# Antibody substitutions against ribosomal protein uL29

The target was bacterial uL29, a small protein of the large ribosomal subunit. Its site was mostly helical and rich in glutamate and arginine, with some small hydrophobic residues among them. The binder was an antibody Fv.

Target sequence: MKIKELRESSVEELSARRRELKQEALNLRVQQSAGGGQLENPARLTHIRREIARIETIINERARAAAAKKAA

Starting binder: VH: QVQLKESGPGLVAPSQSLSITCTVSGFSLTRAQVHWVRQPPGKGLEWLGMMLSFGTTYYNSALKSRLSISKDNSKSQVFLKMNSLQTDDTAMYYCASREVSSETELEYWGQGTSVTVSS VL: DIVMTQSPSSLAMSVGQKVTMNCKSSQSLLLSDYPGEFLAWYQQKPGQSPKLLIYFASNRASGVPDRFIGSGSGTDFTLTISSVEAEDLADYFCQQRLNGLRTFGGGTKVEIK

Backbone model:
Amino acid sequence: MKIKELRESSVEELSARRRELKQEALNLRVQQSAGGGQLENPARLTHIRREIARIETIINERARAAAAKKAA
Amino acid sequence: QVQLKESGPGLVAPSQSLSITCTVSGFSLTRAQVHWVRQPPGKGLEWLGMMLSFGTTYYNSALKSRLSISKDNSKSQVFLKMNSLQTDDTAMYYCASREVSSETELEYWGQGTSVTVSS
Amino acid sequence: DIVMTQSPSSLAMSVGQKVTMNCKSSQSLLLSDYPGEFLAWYQQKPGQSPKLLIYFASNRASGVPDRFIGSGSGTDFTLTISSVEAEDLADYFCQQRLNGLRTFGGGTKVEIK
């Protein structure tokens, strides 16, 4: 998903997306460690990790902005 | 002006399937998170599920096996399908939405459509 | 699943009185990395669709009068109508949205004496 689309999404949408990506990454790691399979798309784990990092950056920025607004 | 309108069958026989359409105007479905909520007569609200703007669906865990939500962005329509209806599925069915950029909750509600499950 | 319990189930008040109703969740509604409680309140007048009153436990939605006050934290939340009016005759529902899923409380019916 493009960074612009992520930045235009609410915290709830971003949190839901992150949860889905974490579950997908867990499933892929289970598949890989079970010994029966190569991942069909080995770059997918890397892409998932990068997207989760972007999501966490955006949520963090918003959490800091929200905390500053409440302290004012 | 954001508006939602539900359209459903009114009366459904037990064991049949329910299909309801929510027609959305005033914003694009690609920027909407859409929910389905029902209310049996004289009772409280029960959340059925939602569709994120990107098409991912979440369902009430007790009803998940019977529910399906889909959409057609070009027609501005969201669809609820519920299988294996029984008389206790009799309720008012609402669609509700929020914009993806909003940190609010369900700001926009349709008027609801009444569904009676009876033989 | 997060269970939402509302009390009382109904109450009757005279115009001008303070109305207090409670909502309790089976687990904390605070997301660990975002400030705020993931709790909303809705009003439903007879024959009408629900209307959003409060989100993030204490923020009034657009157009909601100042007499509607949301408060509380963690698992215990309160909706207060500081001076009830005849038009406030309605059912009131709390709703959690932690992790994207929604659960409504059973509701509190407010009647005007």
């Amino acid at each position: 998903m493009k960074i612009k689309e992520l930045r235009e999404s609410s915290v709830e949408e971003l949190s839901a997306r992150r949860r889905e990506l974490k579950q997908e990454a867990l499933n892929l790691r289970v598949q890989q460690s079970a010994g029966g399979g190569q991942l069909e798309n080995p770059a997918r784990l890397t892409h998932i990790r990068r997207e989760i990092a972007r999501i966490e950056t955006i949520i963090n920025e918003r959490a800091r902005a929200a905390a500053a607004k409440k302290a004012a | 002006q954001v508006q939602l309108k539900e359209s459903g069958p009114g009366l459904v026989a037990p064991s049949q399937s329910l299909s309801i359409t929510c027609t959305v105007s005033g914003f694009s479905l690609t920027r909407a998170q859409v929910h389905w909520v029902r209310q049996p007569p004289g009772k409280g609200l029960e959340w059925l599920g939602m569709m994120l703007s990107f098409g991912t669906t979440y369902y009430n865990s007790a009803l998940k096996s019977r529910l399906s939500i889909s959409k057609d962005n070009s027609k501005s329509q969201v669809f609820l399908k519920m299988n294996s209806l029984q008389t206790d599925d009799t309720a008012m069915y609402y669609c509700a939405s929020r914009e993806v950029s909003s940190e609010t909750e369900l700001e926009y509600w349709g008027q609801g459509t009444s569904v009676t499950v009876s033989s | 699943d997060i269970v939402m319990t509302q009390s009382p189930s109904s109450l009757a008040m005279s115009v001008g009185q303070k109305v207090t109703m409670n909502c309790k969740s089976s687990q904390s509604l605070l997301l660990s990395d975002y400030p705020g409680e993931f709790l909303a309140w809705y009003q439903q007048k007879p024959g009408q669709s629900p209307k959003l009153l409060i989100y993030f436990a204490s923020n009034r939605a657009s157009g909601v009068p100042d007499r509607f006050i949301g408060s509380g934290s963690g698992t215990d939340f309160t909706l207060t109508i500081s001076s009830v009016e005849a038009e406030d005759l309605a059912d009131y529902f709390c709703q959690q949205r932690l992790n994207g899923l929604r659960t409504f409380g059973g509701g509190t019916k407010v009647e005007i004496k």

All structures and binding changes described here were predicted by computation, not observed in experiments. Binder residues carry H: for the heavy chain or L: for the light chain, and target residues have no prefix. Numbering runs sequentially along each chain, not by an antibody scheme. Each design was built on and compared with the reference, the best design up to that point, which was initially the starting binder.

## Design 1: H:Tyr58 to Thr and L:Tyr34 to Gly

Carrying H:Tyr58 to Thr and L:Tyr34 to Gly, the binder was predicted to be far weaker than the reference. In CDR-H2, H:Tyr58 had packed against and hydrogen-bonded to Glu20, while L:Tyr34 in CDR-L1 had covered Val11, Arg62 and Ala63. The new complex could not be placed reliably. Removing both rings plausibly cost too much contact surface, but their shares could not be separated.

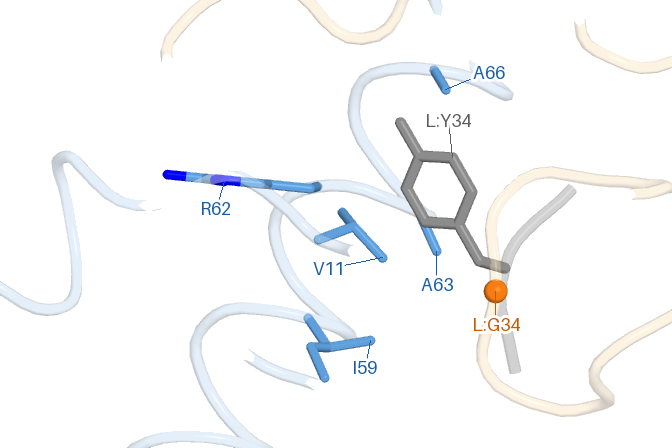
L:Tyr34 to Gly near Val11, Arg62 and Ala63, with the old side chain gray, the new one orange and target residues blue. Throughout, dashed lines are the polar contacts of just the one model drawn; the discussion ignores those that don't recur across predictions.

## Design 2: L:Tyr34 to Phe

With L:Tyr34 to Phe, predicted affinity stayed about where it was. The ring still lay against Val11, Arg62 and Ala63 and also reached Ala66, while H:Phe54 gained contact with Arg17. The tyrosine hydroxyl therefore seemed dispensable on this largely nonpolar patch.

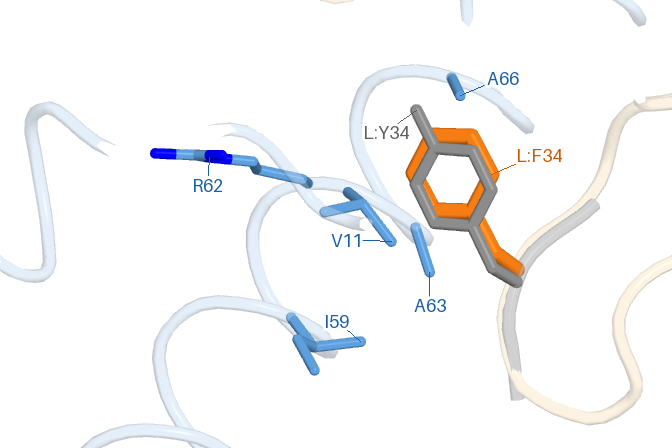
L:Tyr34 to Phe beside Val11, Arg62, Ala63 and Ala66.

## Design 3: H:Ser101 to Asn

The H:Ser101 to Asn variant was expected to bind about as well as the reference. This CDR-H3 serine had no consistent target contact, and asparagine only grazed Arg7 and Glu8. Added packing elsewhere, of H:Gln33 on Glu13 and L:Arg97 on Glu12, brought no evident benefit.

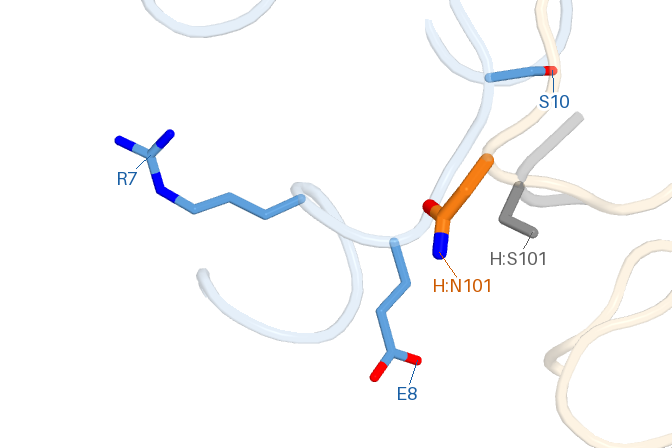
H:Ser101 to Asn near Arg7, Glu8 and Ser10.

## Design 4: H:Arg31 to Leu and L:Asp33 to Trp

H:Arg31 to Leu and L:Asp33 to Trp left an equally good binder in the prediction. Salt bridges from H:Arg31 to Glu8 and from L:Asp33 to Arg18 disappeared. Leucine found no lasting partner, but tryptophan settled against Val11, Ser15 and Ile59. Elsewhere, H:Gln33 hydrogen-bonded to Glu12, H:Phe54 met Arg17 and L:Pro35 met Ala66. These gains may have offset the lost charge pairs.

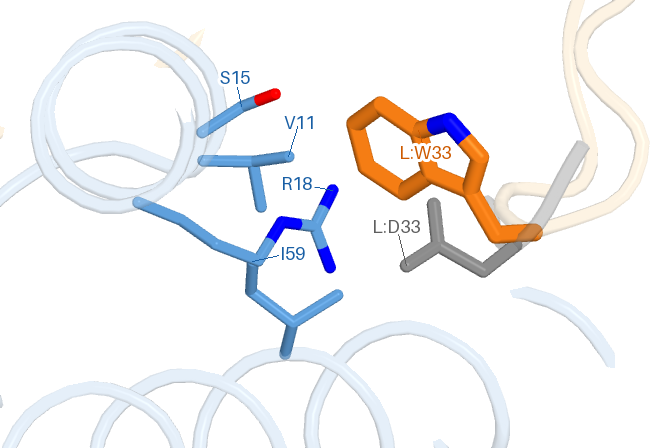
L:Asp33 to Trp among Val11, Ser15, Arg18 and Ile59.

## Design 5: H:Leu52 to Phe and H:Phe54 to Pro

Carrying H:Leu52 to Phe and H:Phe54 to Pro, the binder was computed to be much like the reference. H:Phe52 kept the leucine's contact with Glu13, added Ser9 and took over Met1 from position 54, where proline made no stable contact. H:Met50 also reached Glu13, while H:Arg31 lost its salt bridge to Glu8. Moving the ring within CDR-H2 appeared to be an even trade.

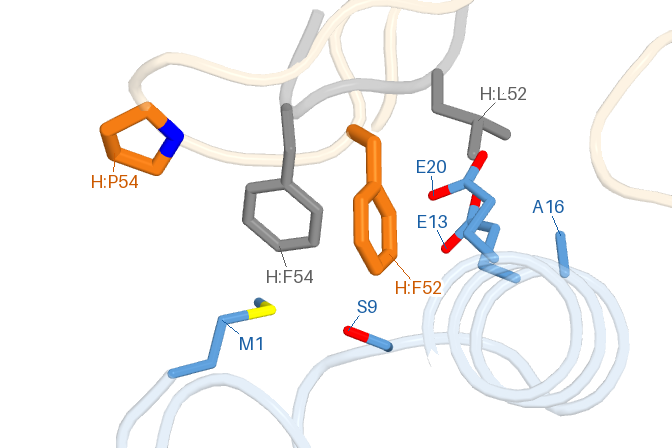
H:Leu52 to Phe and H:Phe54 to Pro near Met1, Ser9 and Glu13.

## Design 6: H:Glu103 to Tyr and L:Tyr34 to Phe

With H:Glu103 to Tyr and L:Tyr34 to Phe, predicted affinity fell sharply, and no dependable binding arrangement emerged. H:Glu103 in CDR-H3 had only brushed Val11 and Arg62, which L:Tyr34 also contacted. Because L:Phe34 alone had been tolerated, suspicion fell on H:Tyr103, whose bulky, uncharged ring may have fitted poorly beside Arg62.

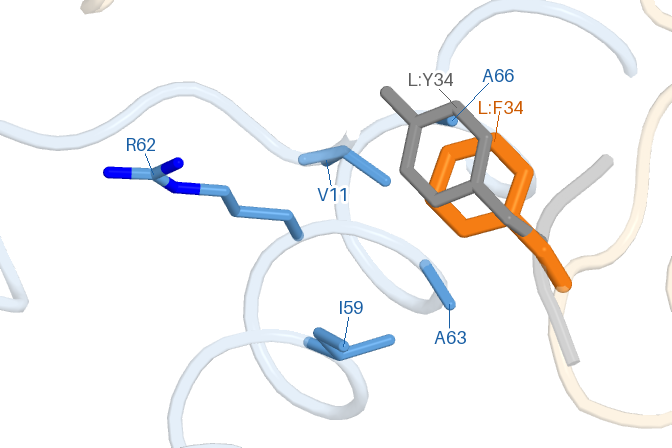
L:Tyr34 to Phe with Val11, Ile59, Arg62 and Ala63.

## Design 7: H:Tyr58 to Glu and L:Pro35 to Phe

The variant with H:Tyr58 to Glu and L:Pro35 to Phe was expected to bind less avidly than the reference. The original residues had contacted Glu20 and Ala63, respectively, and the new complex had no trustworthy geometry. Glutamate could have repelled Glu20, and replacing proline could have reshaped CDR-L1, but neither substitution was tested alone.

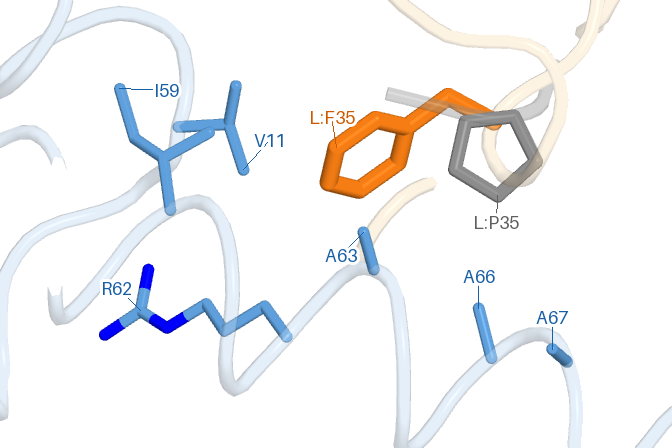
L:Pro35 to Phe near Ala63, Ala66 and Ala67.

## Design 8: L:Gly36 to Asn

L:Gly36 to Asn made the binder stronger in the prediction, and this design became the reference. Glycine had made no consistent contact, whereas asparagine hydrogen-bonded to Lys70. Neighboring L:Pro35 gained a backbone hydrogen bond to the same lysine and packed against Ala66, and L:Arg97 added packing on Glu12. The amide, a suitable acceptor for lysine, seemed to extend the hold of CDR-L1 along the target's C-terminal helix.

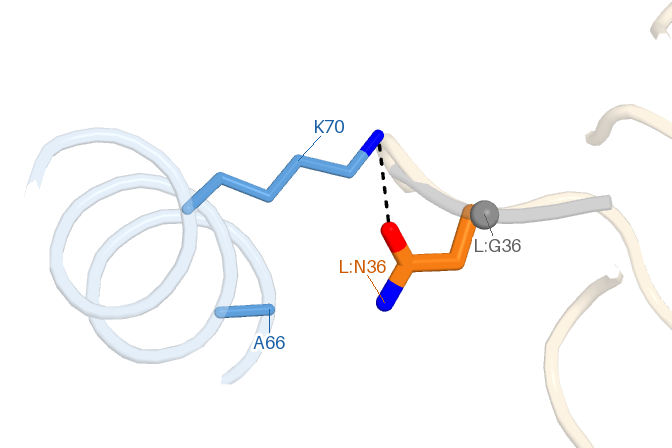
L:Gly36 to Asn beside Ala66 and Lys70.

## Design 9: L:Asp33 to Gly

Carrying L:Asp33 to Gly, the binder was predicted to be weaker than the reference. The salt bridge to Arg18 gave way to a glancing contact with Ala63. L:Pro35 reached Ala67, but the hydrogen bond from L:Asn36 to Lys70 was lost, as was a salt bridge that H:Glu103 made with Arg62 in this reference. Unlike tryptophan in design 4, glycine offered no substantial replacement packing, and it may have loosened the loop.

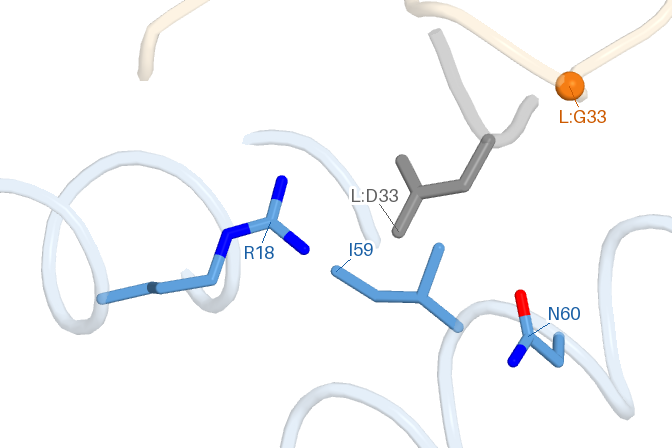
L:Asp33 to Gly near Arg18, Ile59 and Asn60.

## Design 10: L:Arg97 to Lys

With L:Arg97 to Lys, modelled affinity was essentially unchanged. Lysine, also long and positive, preserved both the packing and the salt bridge between this CDR-L3 position and Glu12. L:Asn36 lost its hydrogen bond to Lys70 without evident cost, suggesting that this bond alone did not explain design 8.

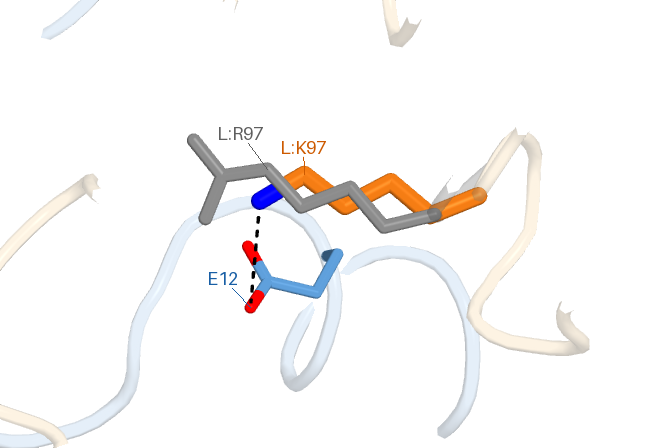
L:Arg97 to Lys beside Glu12.

## Design 11: H:Glu103 to Tyr and L:Arg97 to Lys

The variant with H:Glu103 to Tyr and L:Arg97 to Lys was predicted to bind less avidly than the reference. Although close to the like-charged Glu12, H:Glu103 had packed against Ser10 and Val11, hydrogen-bonded to the Val11 backbone and paired with Arg62. Tyrosine kept none of this, and both L:Pro35 and L:Asn36 lost their bonds to Lys70. L:Lys97 held Glu12 as it had when tested alone, which implicated position 103.

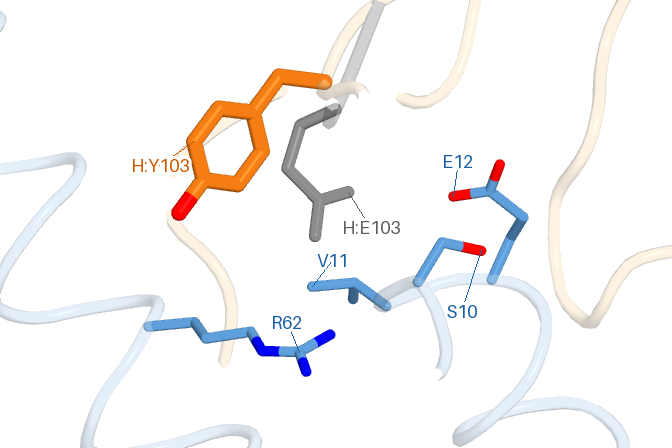
H:Glu103 to Tyr among Ser10, Val11, Glu12 and Arg62.

## Design 12: H:Gln33 to Glu

H:Gln33 to Glu left the binder weaker in the model. The CDR-H1 glutamine had hydrogen-bonded to Glu13, whereas glutamate placed a negative charge near both Glu12 and Glu13. With side-chain shape almost unchanged, repulsion and the loss of a hydrogen-bond donor were the likely causes.

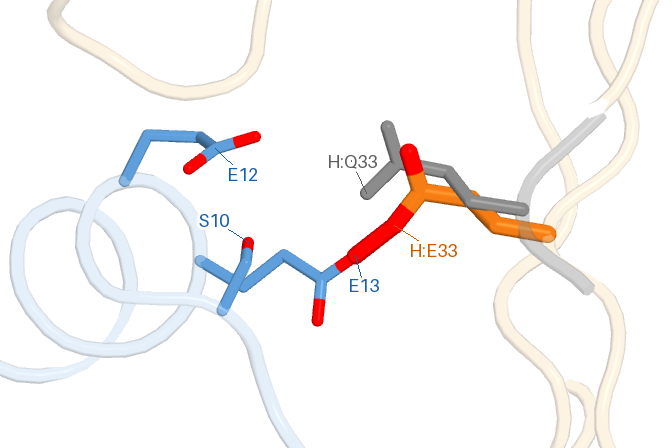
H:Gln33 to Glu near Ser10, Glu12 and Glu13.

## Design 13: L:Arg97 to Tyr

Carrying L:Arg97 to Tyr, the binder was computed to be stronger, and it became the reference, with L:Asn36 retained. Tyrosine still packed against Glu12 but gave up the salt bridge, and L:Asn36 lost its bond to Lys70. The contacts did not explain the gain, though they indicated that a positive charge was unnecessary here.

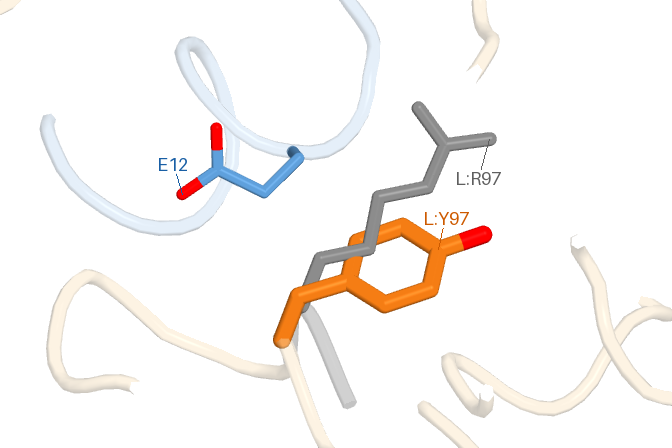
L:Arg97 to Tyr beside Glu12.

## Design 14: H:Leu52 to His

With H:Leu52 to His, predicted affinity remained near that of the reference. Histidine kept the packing against Glu13 and added a hydrogen bond to it, which leucine's side chain could not supply. H:Gln33 gained a hydrogen bond to Ser10, but H:Glu103 lost its salt bridge to Arg62, so the changes may have cancelled.

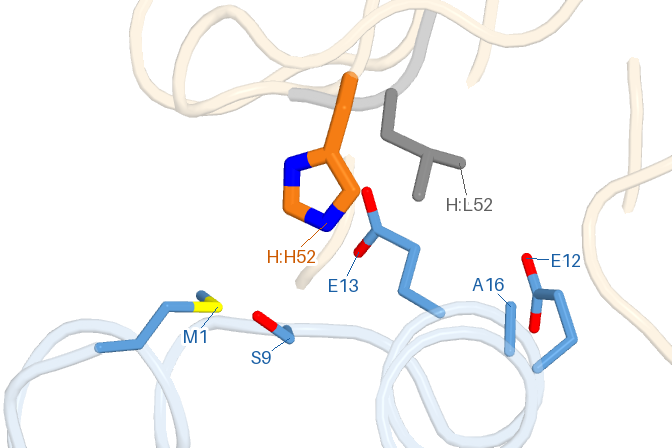
H:Leu52 to His near Ser9, Glu12, Glu13 and Ala16.

## Design 15: H:Glu103 to Ile

The H:Glu103 to Ile variant was expected to bind far less avidly than the reference. Isoleucine lost the packing on Ser10 and Val11, the hydrogen bond to the Val11 backbone and the salt bridge to Arg62. A new salt bridge from H:Arg98 to Glu12 did not compensate. This isolated substitution, in line with both H:Tyr103 designs, suggested that the position needed a carboxylate able to engage backbone and arginine together.

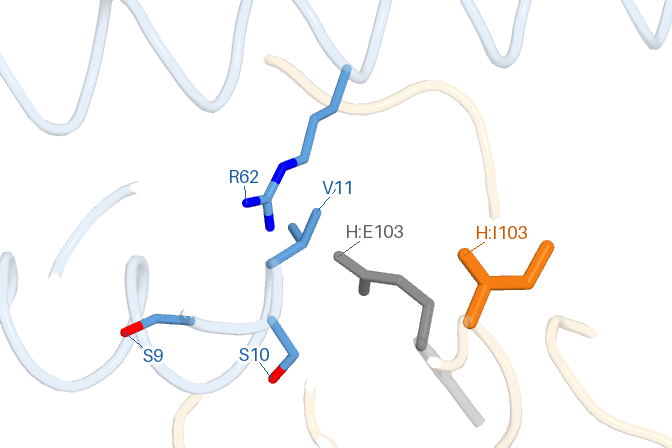
H:Glu103 to Ile among Ser10, Val11 and Arg62.

## Design 16: H:Leu52 to His and L:Asn59 to Asp

H:Leu52 to His and L:Asn59 to Asp produced a stronger predicted binder, which became the reference. Where leucine had only packed against Glu13, histidine also hydrogen-bonded to it and reached Ala16. Position 59 in CDR-L2 had no consistent target contact before or after, and L:Tyr97 lost its packing on Glu12. Since histidine alone had made little difference, L:Asp59 presumably contributed indirectly, by itself or through the combination. The contacts did not reveal how.

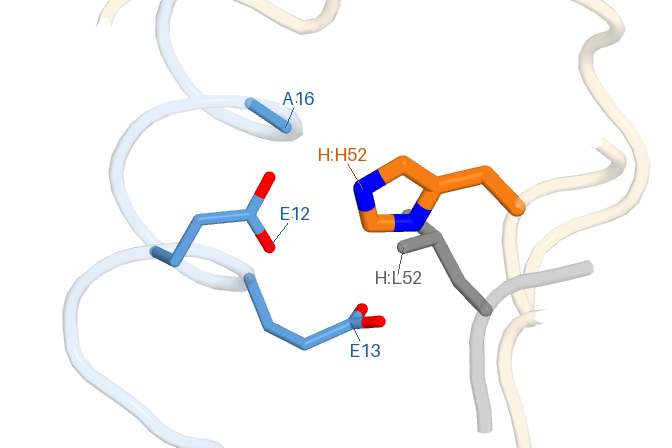
H:Leu52 to His beside Glu12, Glu13 and Ala16.

## The resulting binder

Design 16 was the best overall, combining H:Leu52 to His, L:Gly36 to Asn, L:Asn59 to Asp and L:Arg97 to Tyr. It was predicted to bind far better than the starting antibody, with moderate confidence in the modelled interface.

Final binder: VH: QVQLKESGPGLVAPSQSLSITCTVSGFSLTRAQVHWVRQPPGKGLEWLGMMHSFGTTYYNSALKSRLSISKDNSKSQVFLKMNSLQTDDTAMYYCASREVSSETELEYWGQGTSVTVSS VL: DIVMTQSPSSLAMSVGQKVTMNCKSSQSLLLSDYPNEFLAWYQQKPGQSPKLLIYFASDRASGVPDRFIGSGSGTDFTLTISSVEAEDLADYFCQQYLNGLRTFGGGTKVEIK

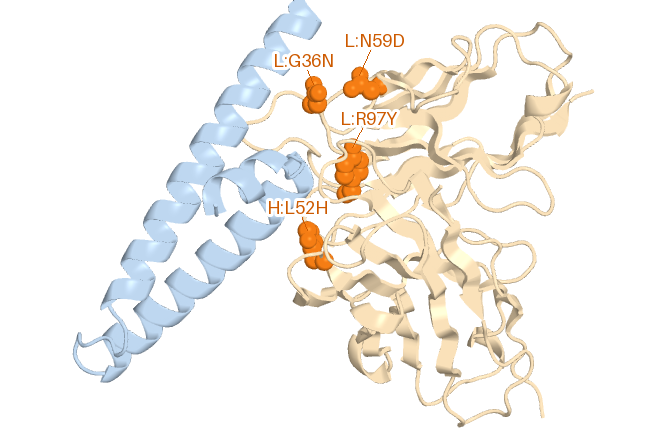
The whole final complex, with the target pale blue, the binder pale orange and side chains that differ from the start as orange spheres.

## What the predictions favored

The clearest preference was for H:Glu103, linking Ser10, Val11 and Arg62. Around Glu12 and Glu13, the predictions favored hydrogen-bond donors: H:Gln33 and, in combination with L:Asp59, H:His52. L:Arg102 paired with Glu12, H:Arg98 and H:Val100 held Ser10, and H:Tyr58 hydrogen-bonded to Glu20, although none of these was varied alone.

In CDR-L1, either tyrosine or phenylalanine at L:34 suited the Val11, Arg62 and Ala63 patch. L:Asp33 paired with Arg18, while L:Pro35 and L:Asn36 extended the interface to Ala66 and Lys70. Tyrosine was preferred to a positive side chain at L:97, for reasons that remained unclear.

The predictions argued against a hydrophobic or aromatic residue at H:103, an acid at H:33 and glycine at L:33. Replacing H:Tyr58 together with L:Tyr34 or L:Pro35 was also disfavored, though the cost of each substitution on its own remained unknown.